How can an antibody grip a mostly helical surface where greasy side chains lie among charged and polar ones? It has to cover the nonpolar groups without stranding a charge or a hydrogen-bonding group away from water. That is the problem posed by this site on a phosphopantetheine binding protein from Myceligenerans, whose sequence here may be only one domain.

The target sequence is: MKAEKDERVDPGTMSAAIGETMGEVLGVAALGADEDFFARGGDSLRALEMVSRLGSHPAVPLARSSEAQSRLVESVFVDGTPAGLATVLTEFENH

The starting antibody Fv is: VH: QVQLVESGPGRVKPSQTLSLTCTVSGDSISKGFYYWNWIRQPAGKELEWIGRIFSSGRTNYNPSLKSRVTISVDRSKNEFSLTLNSVTAADTAVYFCGRIHFIINLDYWGQGTLVTVSS VL: AIQMTQSPSTLSASVGDRVTITCRASQDIYNLLAWYQQKPGKAPKLLIYDSSSLLSGVPTRFSGSGSGTEFTLTISSLQPDDFASYYCQQYKSPMTFGRGTKVEIK

Every structure here is a prediction, and every verdict on binding is drawn from those predictions rather than from measurement. Numbering runs sequentially along each chain. Each mutant is made from the best design so far, the incumbent, and compared with it.

What happens with heavy-chain N60K and light-chain N31Q/K92L? Predicted binding is reduced. In the incumbent, heavy-chain Asn60 hydrogen-bonds to the target's Glu74, light-chain Asn31 hydrogen-bonds to the backbone of target Gly42, and light-chain Lys92 only grazes target Phe77 and Val78. Longer side chains may overshoot those short polar links, but the mutant cannot be placed reliably on the target, and no single change can be blamed.

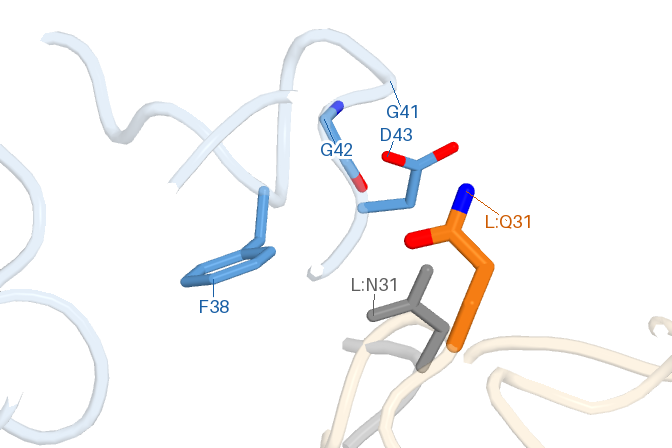
Light-chain N31Q beside target Phe38, Gly42 and Asp43, with the old side chain gray, the new one orange and the target's residues blue. Only one of the repeated predictions is pictured each time, with dashes for its possible hydrogen bonds; the discussion ignores those that don't recur across predictions.

How does heavy-chain R58Q fare with light-chain D50T? The pair is predicted to be strongly deleterious. Heavy-chain Arg58 forms a salt bridge with target Glu74 and lies against target Arg71, despite their like charges. Light-chain Asp50 hydrogen-bonds to both the side chain and backbone of target Ser44. The mutant's binding mode is uncertain, but neutral replacements plausibly weaken both polar anchors.

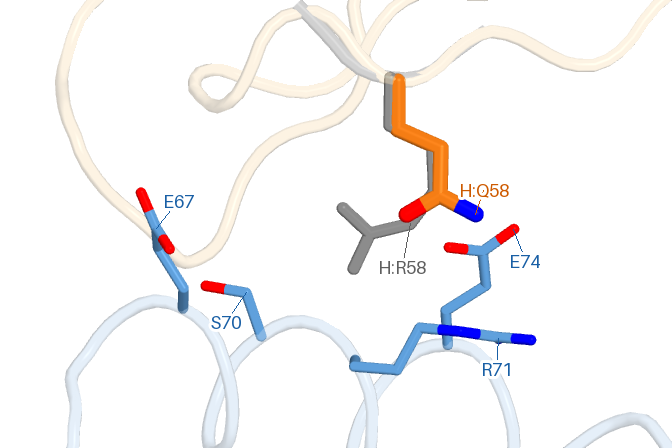
Heavy-chain R58Q near target Arg71 and Glu74, with the mutant laid onto the earlier design's pose.

What does light-chain Y30A do alone? It underperforms in silico. The tyrosine rests against Asp36, Phe38 and Ala39 of the target. No dependable model of the new interface emerges, but a methyl group presumably cannot cover that patch as a ring does.

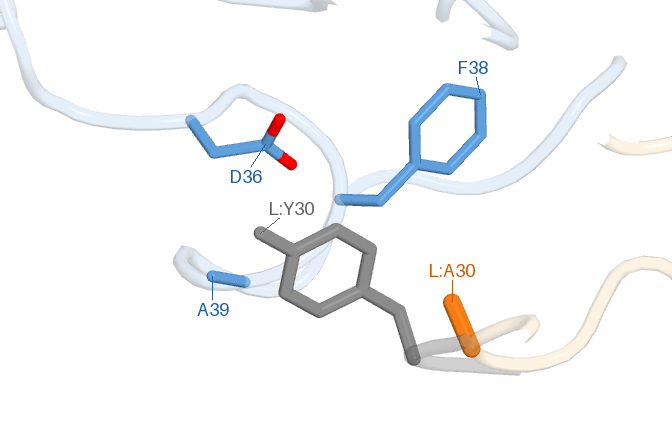
Light-chain Y30A beside target Asp36, Phe38 and Ala39.

What comes of heavy-chain R52H/I103Y with light-chain K92V? The mutant is far inferior by the score. Heavy-chain Arg52 makes another salt bridge to target Glu74, which the shorter, mostly neutral histidine is unlikely to reproduce. Heavy-chain Ile103 nestles against target Ser44, Leu45 and Leu48, where tyrosine may fit poorly, while light-chain Lys92 contributes little contact. Without a trustworthy pose, these explanations remain guesses.

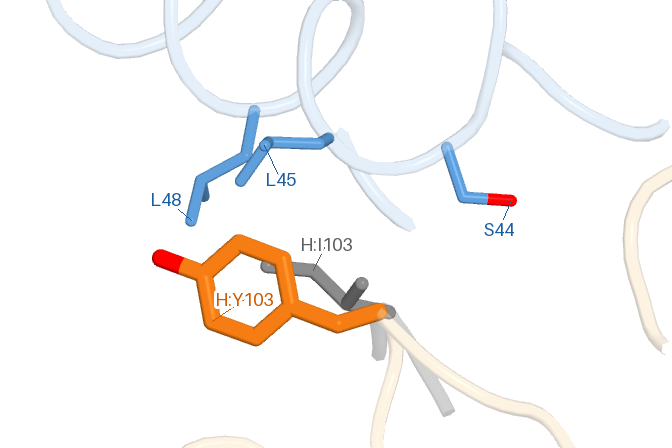
Heavy-chain I103Y beside target Ser44, Leu45 and Leu48.

And heavy-chain R52N with light-chain Y30F/Y91L? The combination is predicted to be deleterious. It removes a charge that pairs with target Glu74, the hydroxyl of light-chain Tyr30, and the ring that light-chain Tyr91 sets against target Phe77. Any of these losses could matter, and the model is too uncertain to separate them.

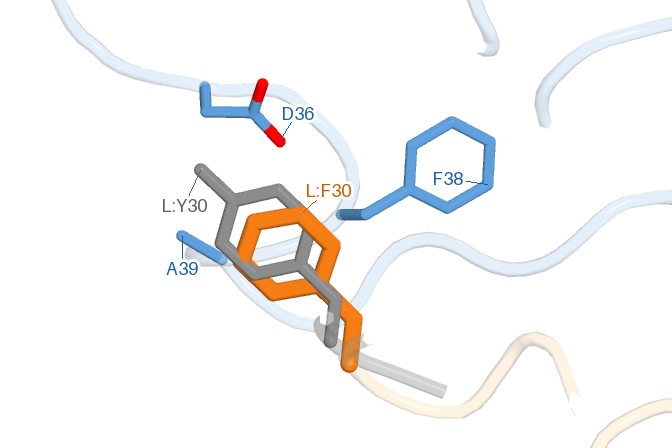
Light-chain Y30F beside target Asp36, Phe38 and Ala39.

How does heavy-chain R52H/I103K with light-chain Y30N compare? Predicted binding is reduced, and the complex is not modelled with confidence. Besides giving up the heavy-chain Arg52 salt bridge, this mutant puts a charge where isoleucine meets target Leu45 and Leu48, and a small amide where tyrosine covers target Phe38. Both seem poor matches for nonpolar neighbours.

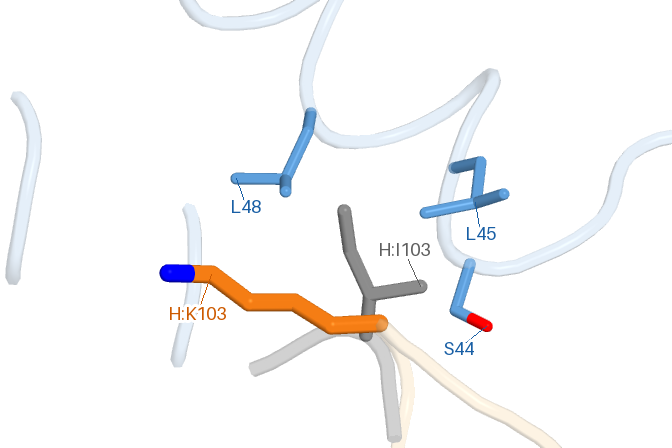
Heavy-chain I103K beside target Ser44, Leu45 and Leu48.

What is the effect of heavy-chain R58W by itself? It underperforms badly in silico. Tryptophan could in principle stack against target Arg71 without charge repulsion, but it cannot form a salt bridge with target Glu74. Although its placement is unresolved, this lone change suggests that the arginine's charge or flexible reach is worth more than any relief from repulsion.

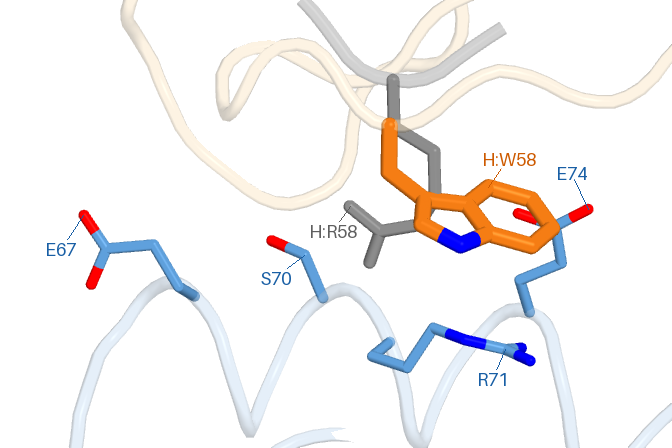
Heavy-chain R58W near target Ser70, Arg71 and Glu74.

What about heavy-chain G32L? Predicted binding is improved, and this mutant becomes the incumbent. Glycine makes no steady contact here, whereas leucine brushes Ser66 and Ser70 of the target. Neighbouring heavy-chain Phe33 now also meets target Ser70, while heavy-chain Tyr35 loses its hydrogen bond to the backbone of target Glu74. The extra coverage at the edge of the site apparently outweighs that loss.

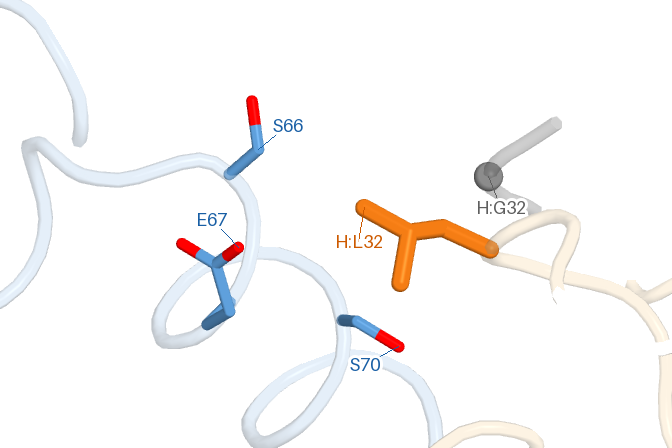
Heavy-chain G32L beside target Ser66, Glu67 and Ser70.

Where do heavy-chain G57E and light-chain M95A lead? The mutant is superior by the score, and both changes are carried forward. Neither position holds a steady contact with the target before or after. Heavy-chain Phe102 picks up a contact with target Ala47, which hints at a small shift in seating, but the contacts do not really explain the gain.

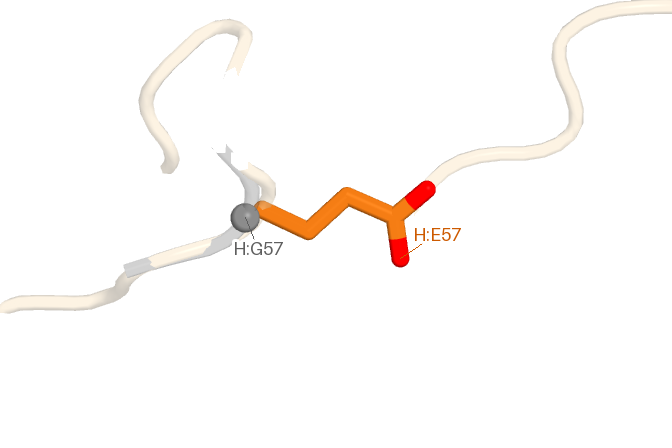
Heavy-chain G57E, with no target residue close enough to be drawn.

How does light-chain L32F/D50L perform? Predicted binding is sharply reduced, with no credible pose. Light-chain Leu32 touches target Phe38 and Phe77, and a ring may crowd them. Leucine in place of light-chain Asp50 removes a negative charge from near target Asp43, but it also cannot make the hydrogen bonds to target Ser44, which may be the greater cost.

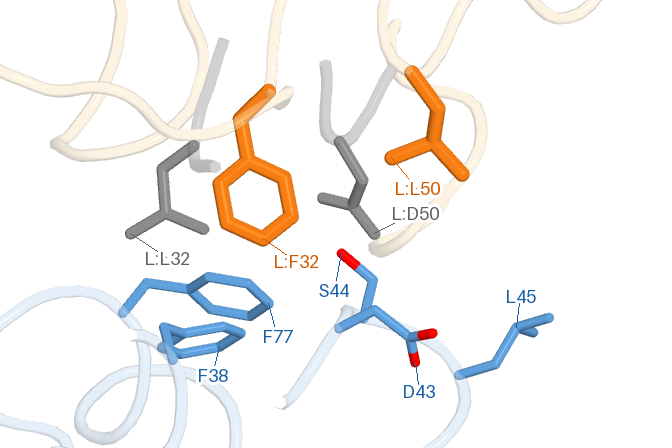
Light-chain L32F/D50L among target Phe38, Asp43, Ser44 and Phe77.

What follows from heavy-chain F54Y/N60D with light-chain P94G? The set is predicted to be beneficial and gives a new incumbent. Heavy-chain Tyr54 leans on target Glu74 just as the phenylalanine does in the preceding design. Heavy-chain position 60, by now without its early hydrogen bond, and light-chain position 94 make no steady contact before or after. Light-chain Lys92, however, gains a hydrogen bond to the backbone of target Val78. Swapping proline for glycine may free that light-chain loop to reach it, though no change is tested alone.

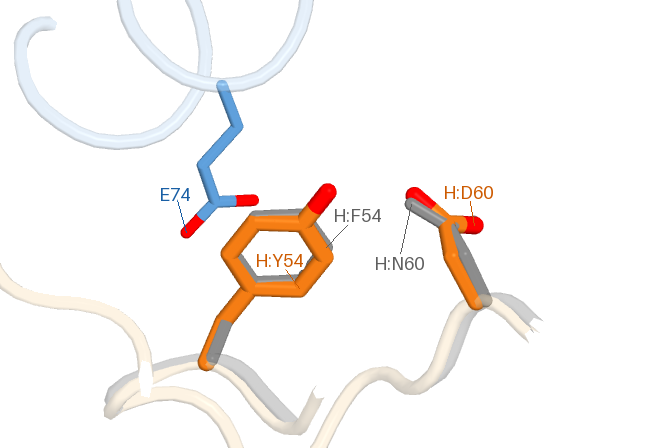
Heavy-chain F54Y/N60D near target Glu74.

What does heavy-chain K31S/I103N/N105G bring? It is far inferior by the score. Heavy-chain positions 31 and 105 lack steady contacts in either design, but Asn103 leaves the isoleucine's partners, target Ser44, Leu45 and Leu48, and meets target Phe77 instead. Heavy-chain Phe102 loses target Ser44 and Ala47, and heavy-chain Phe33 loses target Leu48. Heavy-chain Tyr35 recovers its bond to the target Glu74 backbone, yet that seems small compensation for a loosened hydrophobic core.

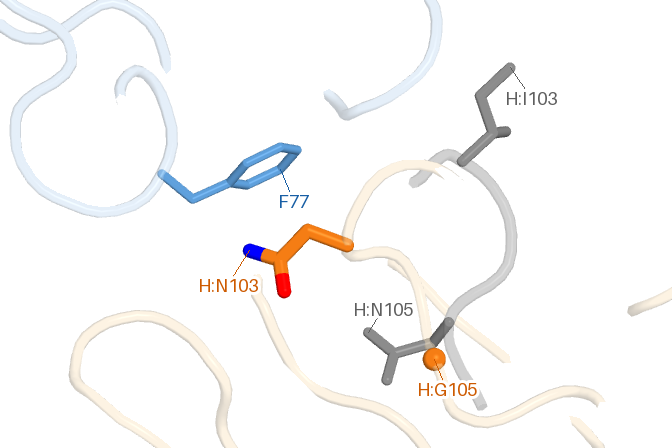
Heavy-chain I103N/N105G near target Phe77, with the old binder laid onto the new pose.

And heavy-chain F102A/I103N? This pair is predicted to be highly deleterious. Heavy-chain Phe102 sits at the centre of the site, against target Ser44, Ala47, Leu48, Val73, Val76 and Phe77, with heavy-chain Ile103 beside it. The prediction settles on no clear arrangement, probably because alanine and asparagine leave much of that nonpolar surface uncovered.

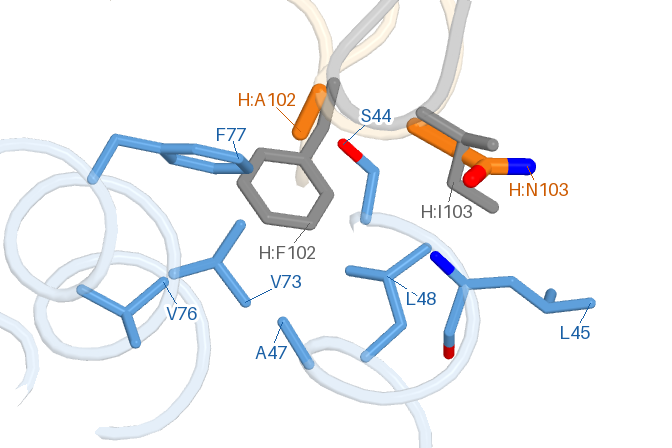
Heavy-chain F102A/I103N among target Leu45, Leu48, Val73, Val76 and Phe77.

What if heavy-chain F102A/I103N is joined by light-chain S53N? Again the mutant falls far below the incumbent in silico. Light-chain Ser53 has no steady target contact, and the docking remains unresolved. Nothing suggests that an amide there replaces the two missing hydrophobic side chains.

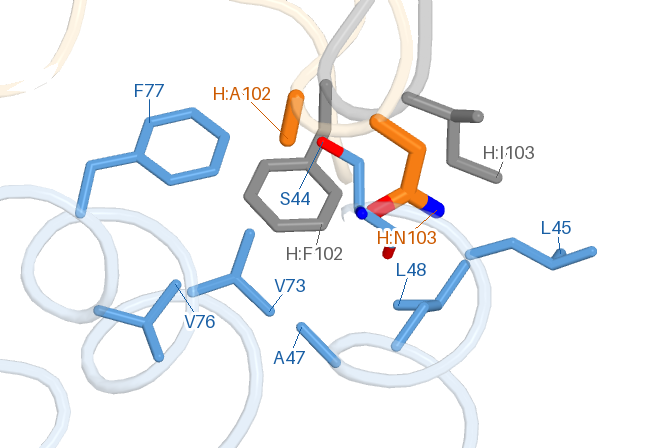
Heavy-chain F102A/I103N near target Leu48, Val73 and Phe77, with the mutant laid onto the earlier design's pose.

How do heavy-chain L32V/F33Y and light-chain Y30L fare together? Predicted binding is greatly reduced. Heavy-chain Leu32 by now sits against target Ser66 and Ser70, whereas the shorter valine only skims Ser70. Heavy-chain Tyr33 keeps target Leu48 and Val73 but drops Gln69 and Ser70. Light-chain Leu30 keeps target Phe38 and Ala39 but misses Asp36. These conservative changes each give up contact, and the losses may add together.

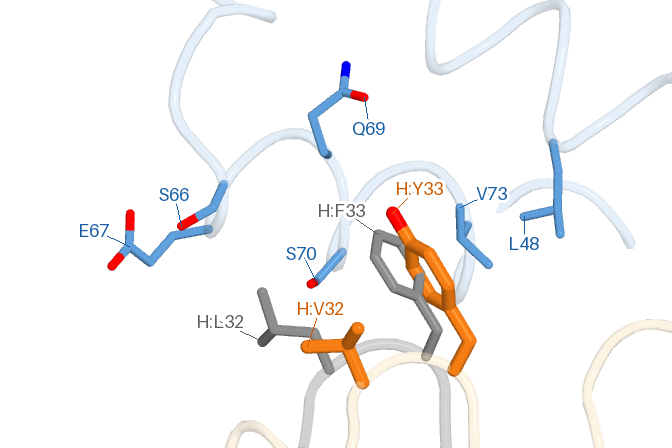
Heavy-chain L32V/F33Y beside target Leu48, Ser66, Gln69, Ser70 and Val73.

What is the result of light-chain L32F/D50R/Y91R? The mutant underperforms by a wide margin in silico and yields no reliable complex. Arginine at light-chain position 50 might pair with target Asp43, but it cannot accept hydrogen bonds from target Ser44 as aspartate can. The other changes put extra bulk and a charge where light-chain Leu32 and Tyr91 meet target Phe77, which is likely unwelcome.

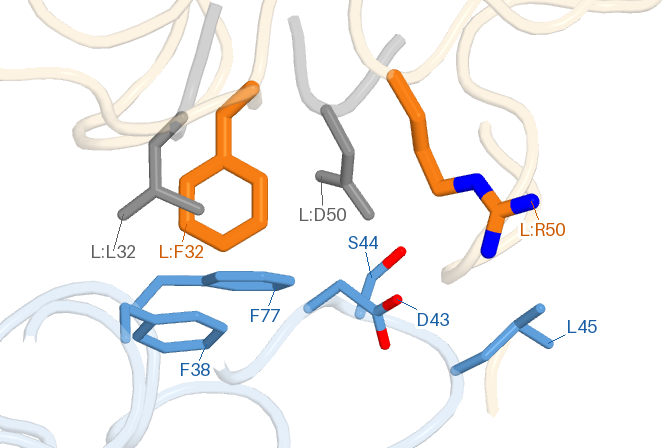
Light-chain L32F/D50R among target Phe38, Asp43, Ser44 and Phe77.

What does heavy-chain R58E do with light-chain Y30V/Y91W? The combination is predicted to be severely deleterious. Glutamate might attract target Arg71, but it would repel target Glu74, the original salt-bridge partner. Valine offers less cover for target Phe38, and tryptophan may be too large beside target Phe77. With the pose in doubt, the blame cannot be divided.

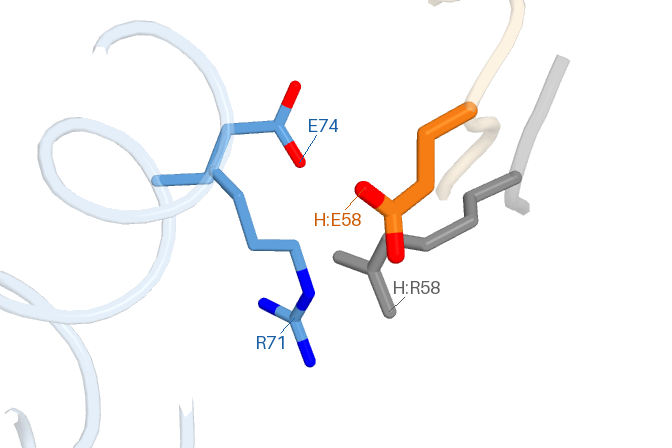
Heavy-chain R58E beside target Arg71 and Glu74.

Which design comes out best overall? It is the incumbent carrying heavy-chain G32L/F54Y/G57E/N60D and light-chain P94G/M95A. Its interface is modelled with confidence, and its predicted binding is far better than that of the starting Fv.

Its sequence is: VH: QVQLVESGPGRVKPSQTLSLTCTVSGDSISKLFYYWNWIRQPAGKELEWIGRIYSSERTDYNPSLKSRVTISVDRSKNEFSLTLNSVTAADTAVYFCGRIHFIINLDYWGQGTLVTVSS VL: AIQMTQSPSTLSASVGDRVTITCRASQDIYNLLAWYQQKPGKAPKLLIYDSSSLLSGVPTRFSGSGSGTEFTLTISSLQPDDFASYYCQQYKSGATFGRGTKVEIK

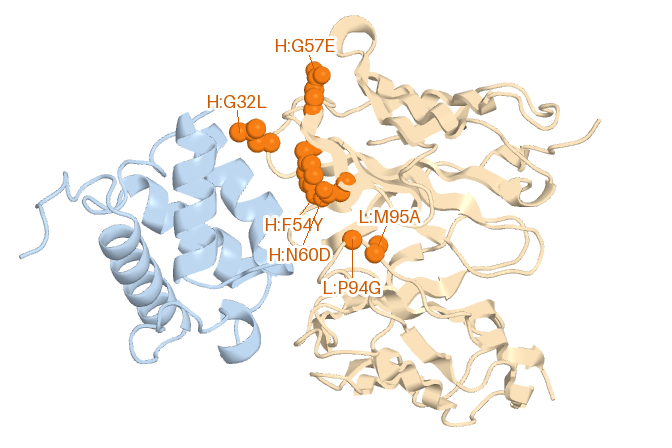
The final complex, with the target pale blue, the binder pale orange and side chains that differ from the start shown as orange spheres.

So what does this target want from a binder? The predictions favor a hydrophobic centre, with an aromatic ring at heavy-chain 102 and a branched aliphatic side chain at heavy-chain 103 covering target Leu45, Leu48, Val73, Val76 and Phe77. Heavy-chain Phe33 extends this cover, and a leucine at heavy-chain 32 reaches target Ser66 and Ser70. Light-chain Tyr30, Leu32 and Tyr91 together cover target Phe38 and Phe77.

Around that centre, the predictions favor specific polar partners: heavy-chain Arg58 for target Glu74, light-chain Asp50 for target Ser44, and light-chain Asn31 and Lys92 for the target backbone at Gly42 and Val78. Heavy-chain Tyr35 and Tyr54 also flank Glu74. Mutants that replace heavy-chain Arg52 all underperform, although its salt bridge is absent from the final model.

The changes to avoid, by these predictions, are small or polar residues in the centre, a smaller side chain at light-chain 30, and replacement of heavy-chain Arg58 or light-chain Asp50 merely because a like charge lies nearby. Most of this evidence comes from combined changes, so it is firmest for heavy-chain 32 and 58 and light-chain 30, each tested alone. The computed gains come from keeping the central contacts intact and adjusting positions at or beyond the rim.